Side-chain replacements in a minibinder designed against a UspA domain-containing protein

Target, UspA domain-containing protein: MYKKILVAFDGSEPSRNALDHAVSIANKWKSELRILSVVPRVMMPVFPDEGFGAAPITAAQDMSDYQEKMKNIYAKSLQEAEEDIKEAFPDLKVSTYLMEGRPSGIIVEEAEKENADLIVIGSRGLGGITGWILGSTSRRVVESCTKPILVVKNPQ

Starting minibinder: MERELTFRLEFDGKTEEEVRREFEEFARRAGYSPEVKRQLRNVFELYQLFKGSNADIYGNFRVSV

The predicted pose of the binder on its target:
């Protein structure tokens, strides 16, 4: 029986499908549903010989501004999802988390800390890969986590 | 002395009998510990909820040797 479910959400359609599955599970077993969004940390871009495009952001203030804008986008998407779920399922125990870091590492770490009974993820995130192949985040979570993982794939 | 054993179950296109058979084969390899039995039961309930859907479940077990 699943008492505590962790679902990864990034606003993409695959993650919305994953969220819908998690809601169904939580509604059936009266589980606590935790919705985790992870804002990727902006890493220094590698510009081997390309030298063109988005110039590296060298000022610490400019990096902070980009990271803050990303946080706000993820936060808004997460808030809208939470509001929709609470409206449709007012008795469901739902909480949200917004964190920064490497998505796969954060997902695994939070699932262990919370002693989640199930992790629910999409097969792809915002980066999108073909339907039968896991995205890099999903693949790393599957390879690293000792908790059961439901991977929700895109419809045909 | 611990080993990590994994299994993957696709929900789409599997009959209940096929799923039970896959669980028996995995339990044979992993051992019939109470933990393995409990986790397989939980996965079976997910299969019944979502059978025919486009989803996969990955089970990760640690087994003492």

All structures are predicted, and each verdict on binding is computed from them rather than measured.

Variant 1. Q39R and N42H, made in the starting binder as template, have a strongly negative predicted effect. In the template's second helix, Gln39 grazes target Pro148, while Asn42 hydrogen-bonds to the backbone of target Met1 and to Tyr2. The larger side chains may crowd this corner, but the variant cannot be placed reliably and neither replacement can be singled out.

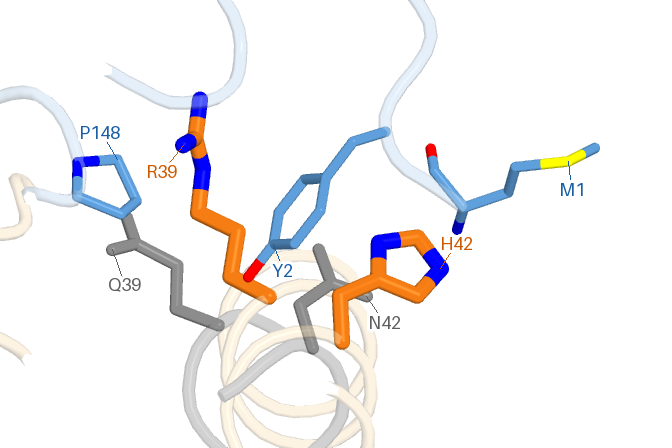
Q39R and N42H beside target Met1, Tyr2 and Pro148, with old side chains gray, new ones orange and target residues blue. Throughout, dashed lines are the polar contacts of just the one model drawn; the description keeps to bonds found in a majority of the models.

Variant 2. For N42M with F50L, the predicted effect is neutral, and the template stays. Met42 gives up the hydrogen bond to target Met1 but reaches target Trp29, Asp117, Leu118 and Pro148. Further along the helix, Leu50 keeps the contacts of Phe50 with target His21 and Leu150 and loses Ser24 and Ile25. Gains and losses may cancel.

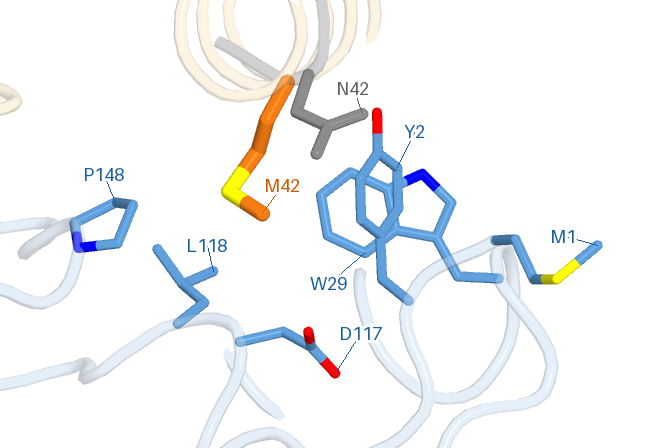
N42M among target Met1, Tyr2, Trp29, Asp117, Leu118 and Pro148.

Variant 3. Combining Q39H and L46F gives a negative predicted effect. Binder Leu46 normally sits against a hydrophobic patch formed by target Tyr2, Ile25 and Leu118. A rigid ring could be too bulky there, although position 39 changes too and no dependable binding arrangement emerges.

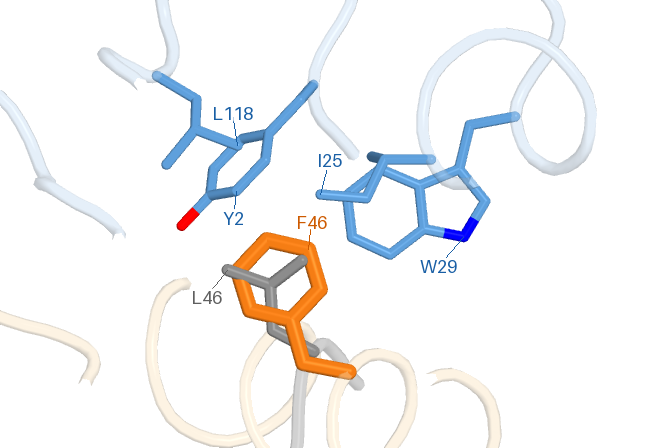
L46F with target Tyr2, Ile25, Trp29 and Leu118.

Variant 4. The predicted effect of N42M with L49N is negative. Binder Leu49 lies against Ile25, Lys28 and Trp29 of a target helix, a surface that short, polar asparagine would cover poorly. The variant's placement is uncertain, but since N42M also appears in neutral variant 2, L49N is the likelier cause.

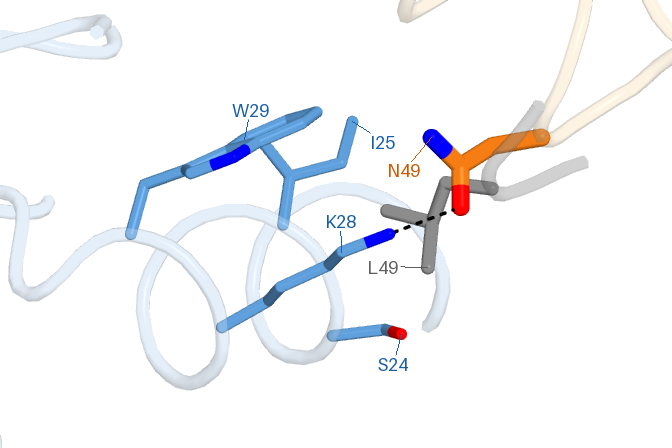
L49N facing target Ser24, Ile25, Lys28 and Trp29.

Variant 5. F50L is paired with R62Y, and the predicted effect is negative. In the template, Phe50 spans target His21, Ser24, Ile25 and Leu150, and Arg62, on the second strand, rests against target Thr146. The new contacts cannot be modelled with confidence. Variant 2 tolerates F50L, which casts some suspicion on R62Y.

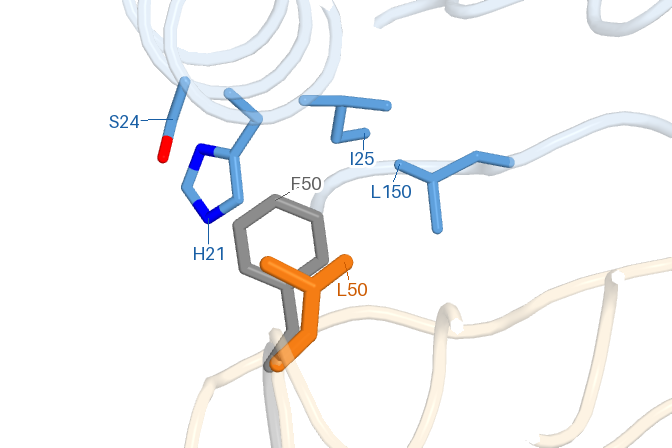
F50L with target His21, Ser24, Ile25 and Leu150.

Variant 6. L49F and D56V together have a positive predicted effect, and this variant becomes the template. Phe49 lies on target Ser24, Lys28 and Trp29, where a broad ring plausibly suits the indole and the aliphatic part of the lysine. Val56, a residue well suited to strands, keeps the backbone hydrogen bond to target Val151. The salt bridge from Asp56 to target Lys153 disappears, but binder Glu10 forms one instead. Either replacement could account for the gain.

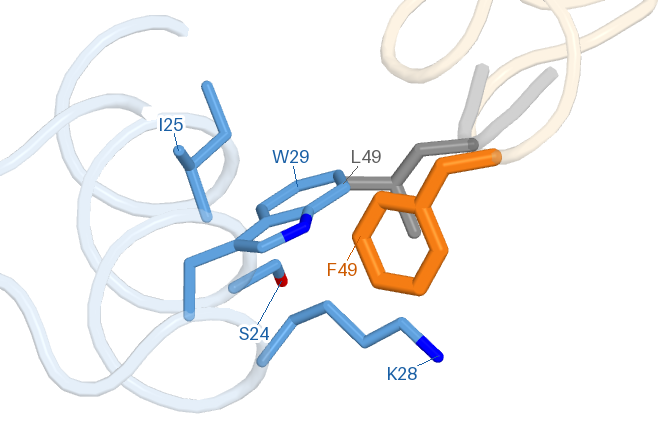
L49F against target Ser24, Ile25, Lys28 and Trp29.

Variant 7. With L46M and V56F, the predicted effect is negative. Met46 retains target Tyr2, Ile25 and Leu150 while exchanging Trp29 for Leu118. Phe56 keeps the strand pairing and adds packing on target Leu134 and Val151. These contacts do not explain the decline, and show that touching more of the target need not help.

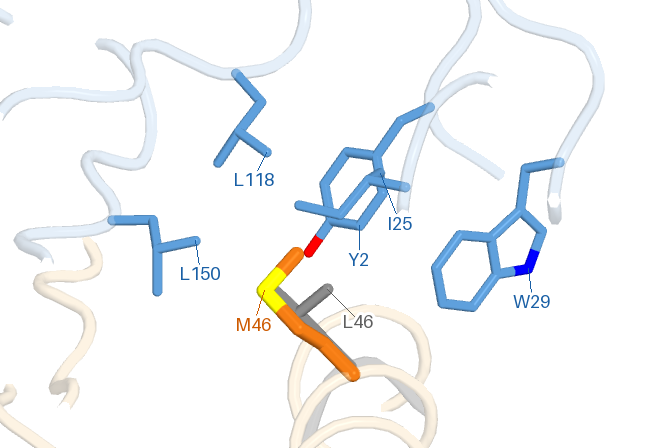
L46M among target Tyr2, Ile25, Trp29, Leu118 and Leu150.

Variant 8. F11K alone produces a large negative predicted effect. Phe11, in a binder loop, leans on target Leu150, whereas Lys11 finds no stable partner. Putting a charge beside this hydrophobic strand residue is probably costly, and may also disturb the binder's own packing.

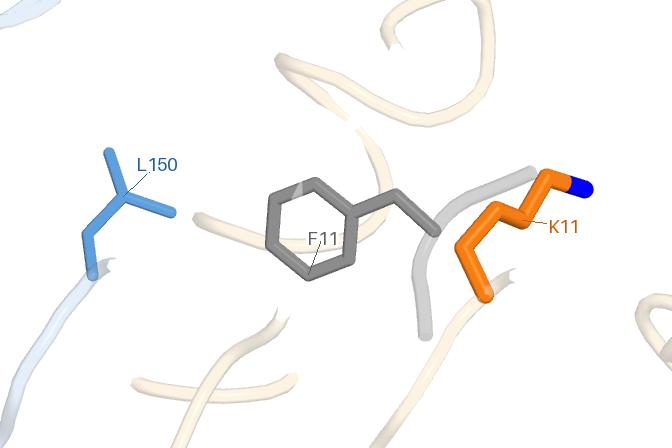
F11K near target Leu150.

Variant 9. The predicted effect is positive for E45A with F50L, and both enter the template. Glu45 touches target Met1, while Ala45 only brushes target Trp29. Leu50 keeps target His21 and Ile25 but lets go of Ser24. Hydrogen bonds appear from binder Asn42 to target Met1 and Tyr2, and from binder Val43 to Tyr2. Smaller side chains may let the helix settle better, though the mixed results with F50L suggest that context matters.

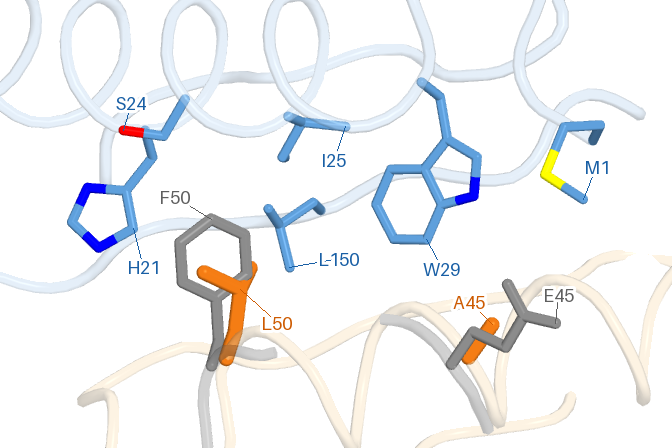
E45A and F50L with target Met1, His21, Ser24, Ile25, Trp29 and Leu150.

Variant 10. Introducing L46P and I57R has a strongly negative predicted effect. Leu46 covers target Tyr2, Ile25, Trp29 and Leu118, and Ile57, on the second strand, lightly contacts target Leu118, Ile149 and Leu150. No reliable complex is obtained. Proline would be expected to disrupt the helix, and arginine brings charge to a nonpolar surface, so either could be responsible.

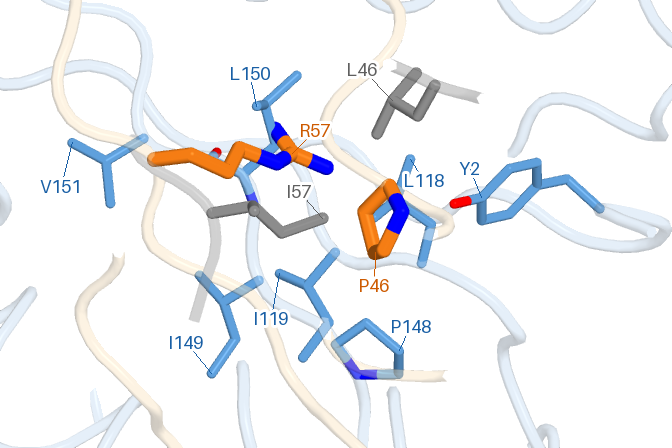
L46P and I57R, with the variant laid onto the template's pose, near target Tyr2, Leu118, Ile149 and Leu150.

Variant 11. For F11Q with L50V, the predicted effect is large and negative. Gln11 loses the contact of Phe11 with target Leu150. The shorter Val50 falls away from target His21 and Ile25 and only grazes Leu150. The first loss echoes variant 8, but both replacements thin the hydrophobic cover and their shares cannot be separated.

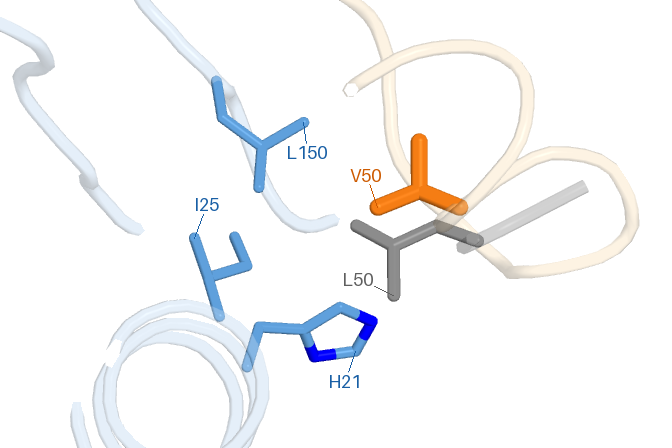
L50V with target His21, Ile25 and Leu150.

Variant 12. On its own, F11L has a positive predicted effect and is carried forward. Leu11 touches target Leu150 more lightly than Phe11 does, while binder Leu50 gains Leu150 and releases target His21. Taken with the lysine and glutamine variants, this suggests that position 11 needs a hydrophobic residue but not a ring, and that a smaller one leaves its neighbours room to pack.

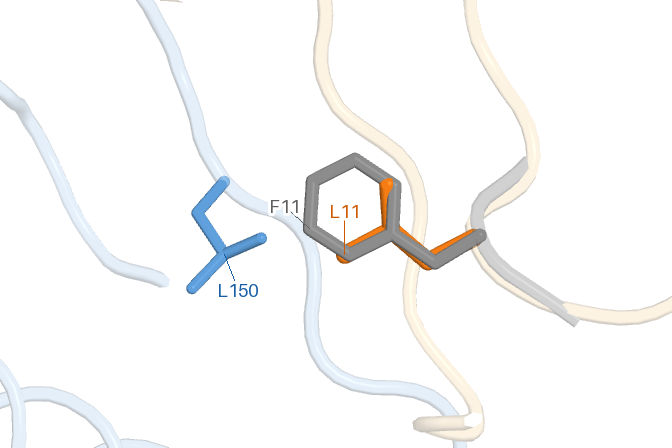
F11L beside target Leu150.

Variant 13. N54D has a neutral predicted effect and is not retained. Like Asn54, Asp54 in the loop before the second strand packs on target Lys153 and shares a backbone hydrogen bond with it. It also adds a salt bridge, which may be worth little because binder Glu10 already pairs with that lysine.

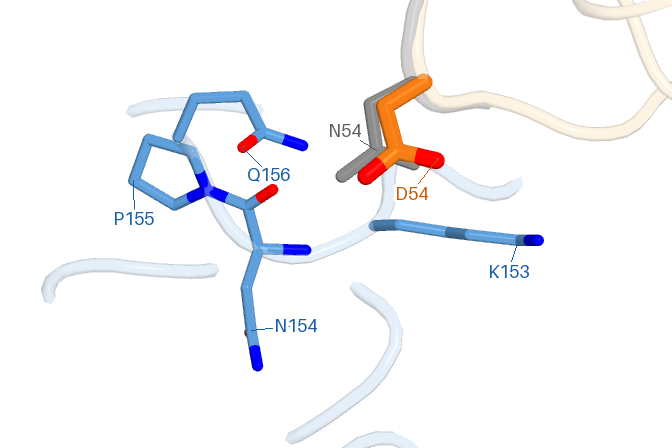
N54D near target Lys153, Asn154, Pro155 and Gln156.

Variant 14. N42A combined with G59L gives a positive predicted effect, making this the new template. Ala42 preserves the packing of Asn42 on target Met1 and Tyr2 and the backbone hydrogen bond to Tyr2, so the amide appears dispensable. Leu59 reaches target Pro148, where Gly59 has no steady contact. Both replacements also suit their secondary structure, alanine in a helix and leucine instead of glycine in a strand, and neither is tested alone.

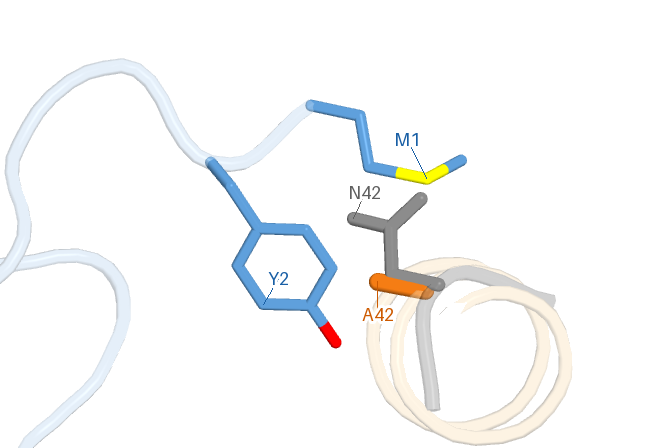
N42A against target Met1 and Tyr2.

Variant 15. The predicted effect of D12K with I57Q is strongly negative. Lys12 reaches target Trp132, whereas loop residue Asp12 has no regular partner. Gln57 leaves the light contacts of Ile57 with target Ile149 and Leu150 and hydrogen-bonds to target Ser123, Trp132 and Val151. The binder shifts, losing the Glu10 salt bridge and the Asn54 pairing with target Lys153. The new polar contacts apparently do not compensate for a displaced strand.

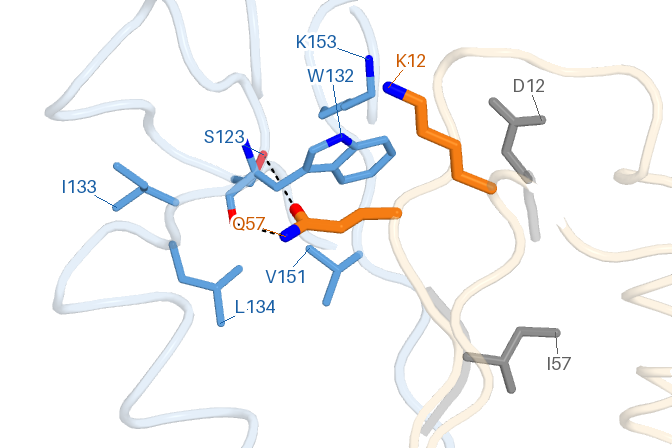
D12K and I57Q, with the old binder laid onto the new pose, near target Ser123, Trp132, Val151 and Lys153.

Variant 16. A55V by itself gives a negative predicted effect. Ala55, on the second strand, packs against target Leu150, and Val55 keeps this contact while adding target Val152. The contacts offer no clear explanation, although a branched side chain may be too large for the space.

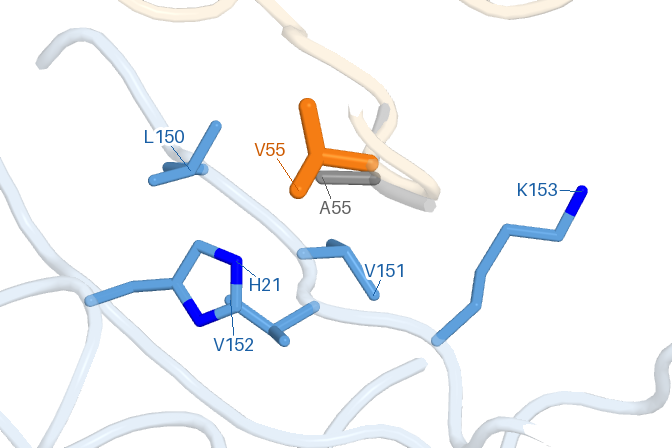
A55V with target His21, Leu150, Val151, Val152 and Lys153.

Variant 17. When N54D accompanies I57Q, the predicted effect is large and negative. The binder moves as in variant 15: Gln57 takes the backbone pairing with target Val151, binder Ala55 takes that with target Lys153, and Asp54 is left barely reaching the lysine. Because N54D alone is neutral in an earlier template, I57Q is the probable cause, perhaps because Ile57 holds the strand in register.

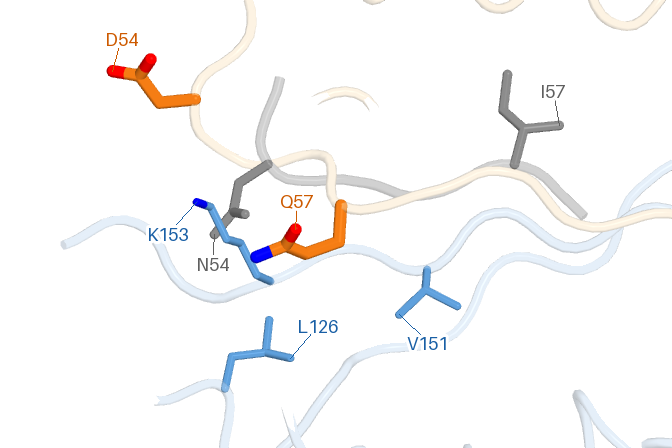
N54D and I57Q, with the old binder laid onto the new pose, near target Leu126, Val151 and Lys153.

Variant 18. S53E together with A55V has a negative predicted effect. Glu53 turns the faint loop contact of Ser53 with target His21 into a hydrogen bond, and Val55 again touches target Leu150 and Val152. The outcome resembles that of A55V alone, so the added bond provides no evident rescue.

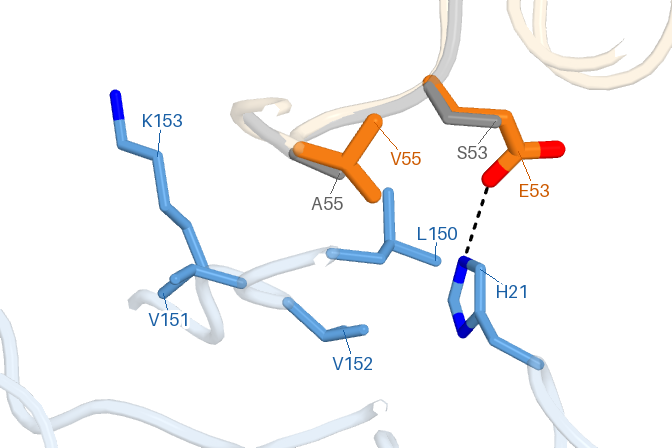
S53E and A55V with target His21, Leu150, Val152 and Lys153.

Variant 19. For V43I with N54D, the predicted effect is neutral, and neither is adopted. Ile43 keeps the backbone hydrogen bond to target Tyr2 but loses the packing of Val43 on target Pro148. Asp54 stays paired with target Lys153, without the hydrogen bond from Asn54 to the backbone of target Asn154. These peripheral contacts seem to matter little.

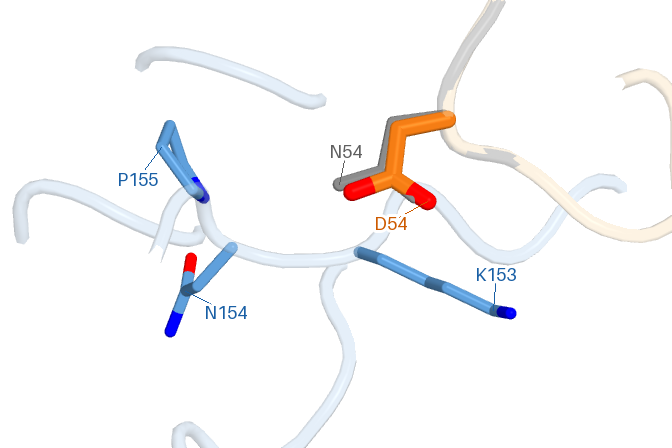
N54D beside target Lys153, Asn154 and Pro155.

The best design overall is variant 14, which carries F11L, N42A, E45A, L49F, F50L, D56V and G59L. Its interface is modelled with confidence, and its predicted binding is far better than that of the starting binder.

Final minibinder: MERELTFRLELDGKTEEEVRREFEEFARRAGYSPEVKRQLRAVFALYQFLKGSNAVIYLNFRVSV

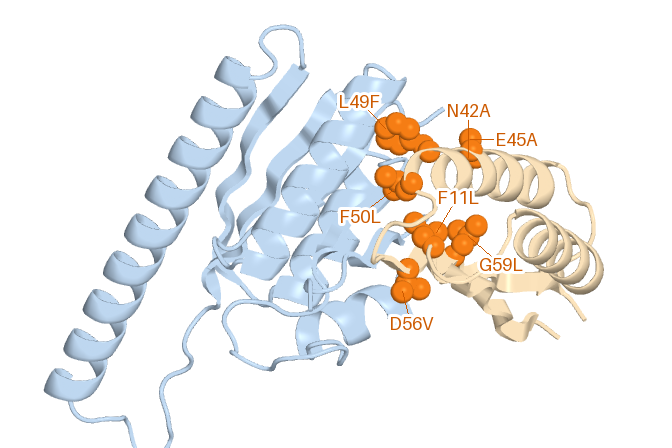
The final complex, with the target pale blue, the binder pale orange and side chains that differ from the start shown as orange spheres.

The predictions favor a binder that pairs a strand with the target's edge and lays a helix over the adjoining hydrophobic surface. Backbone hydrogen bonds from binder Asn54, Val56 and Tyr58 to target Lys153, Val151 and Ile149 set the register, and binder Asn60 bonds to the backbone of target Val142 and Cys145. Along this strand, the favored side chains are a small alanine at 55, a hydrophobic isoleucine at 57 and, less certainly, valine at 56 and leucine at 59 against target Pro148.

On the binder helix, the predictions favor Leu46 against target Tyr2, Ile25 and Leu118, Phe49 over target Lys28 and Trp29, and Leu50 against target Ile25 and Leu150, with alanines at 42 and 45 near the target's N-terminus. Support for these comes from paired replacements. The evidence is more direct for a compact hydrophobic residue at binder position 11, beside target Leu150.

The predictions argue against polar or charged residues at 11 and 57, extra bulk at 55 and, more tentatively, replacing Leu46 or shortening the side chains at 49 and 50 below leucine. Further acidic residues near target Lys153 or His21 bring no clear predicted benefit.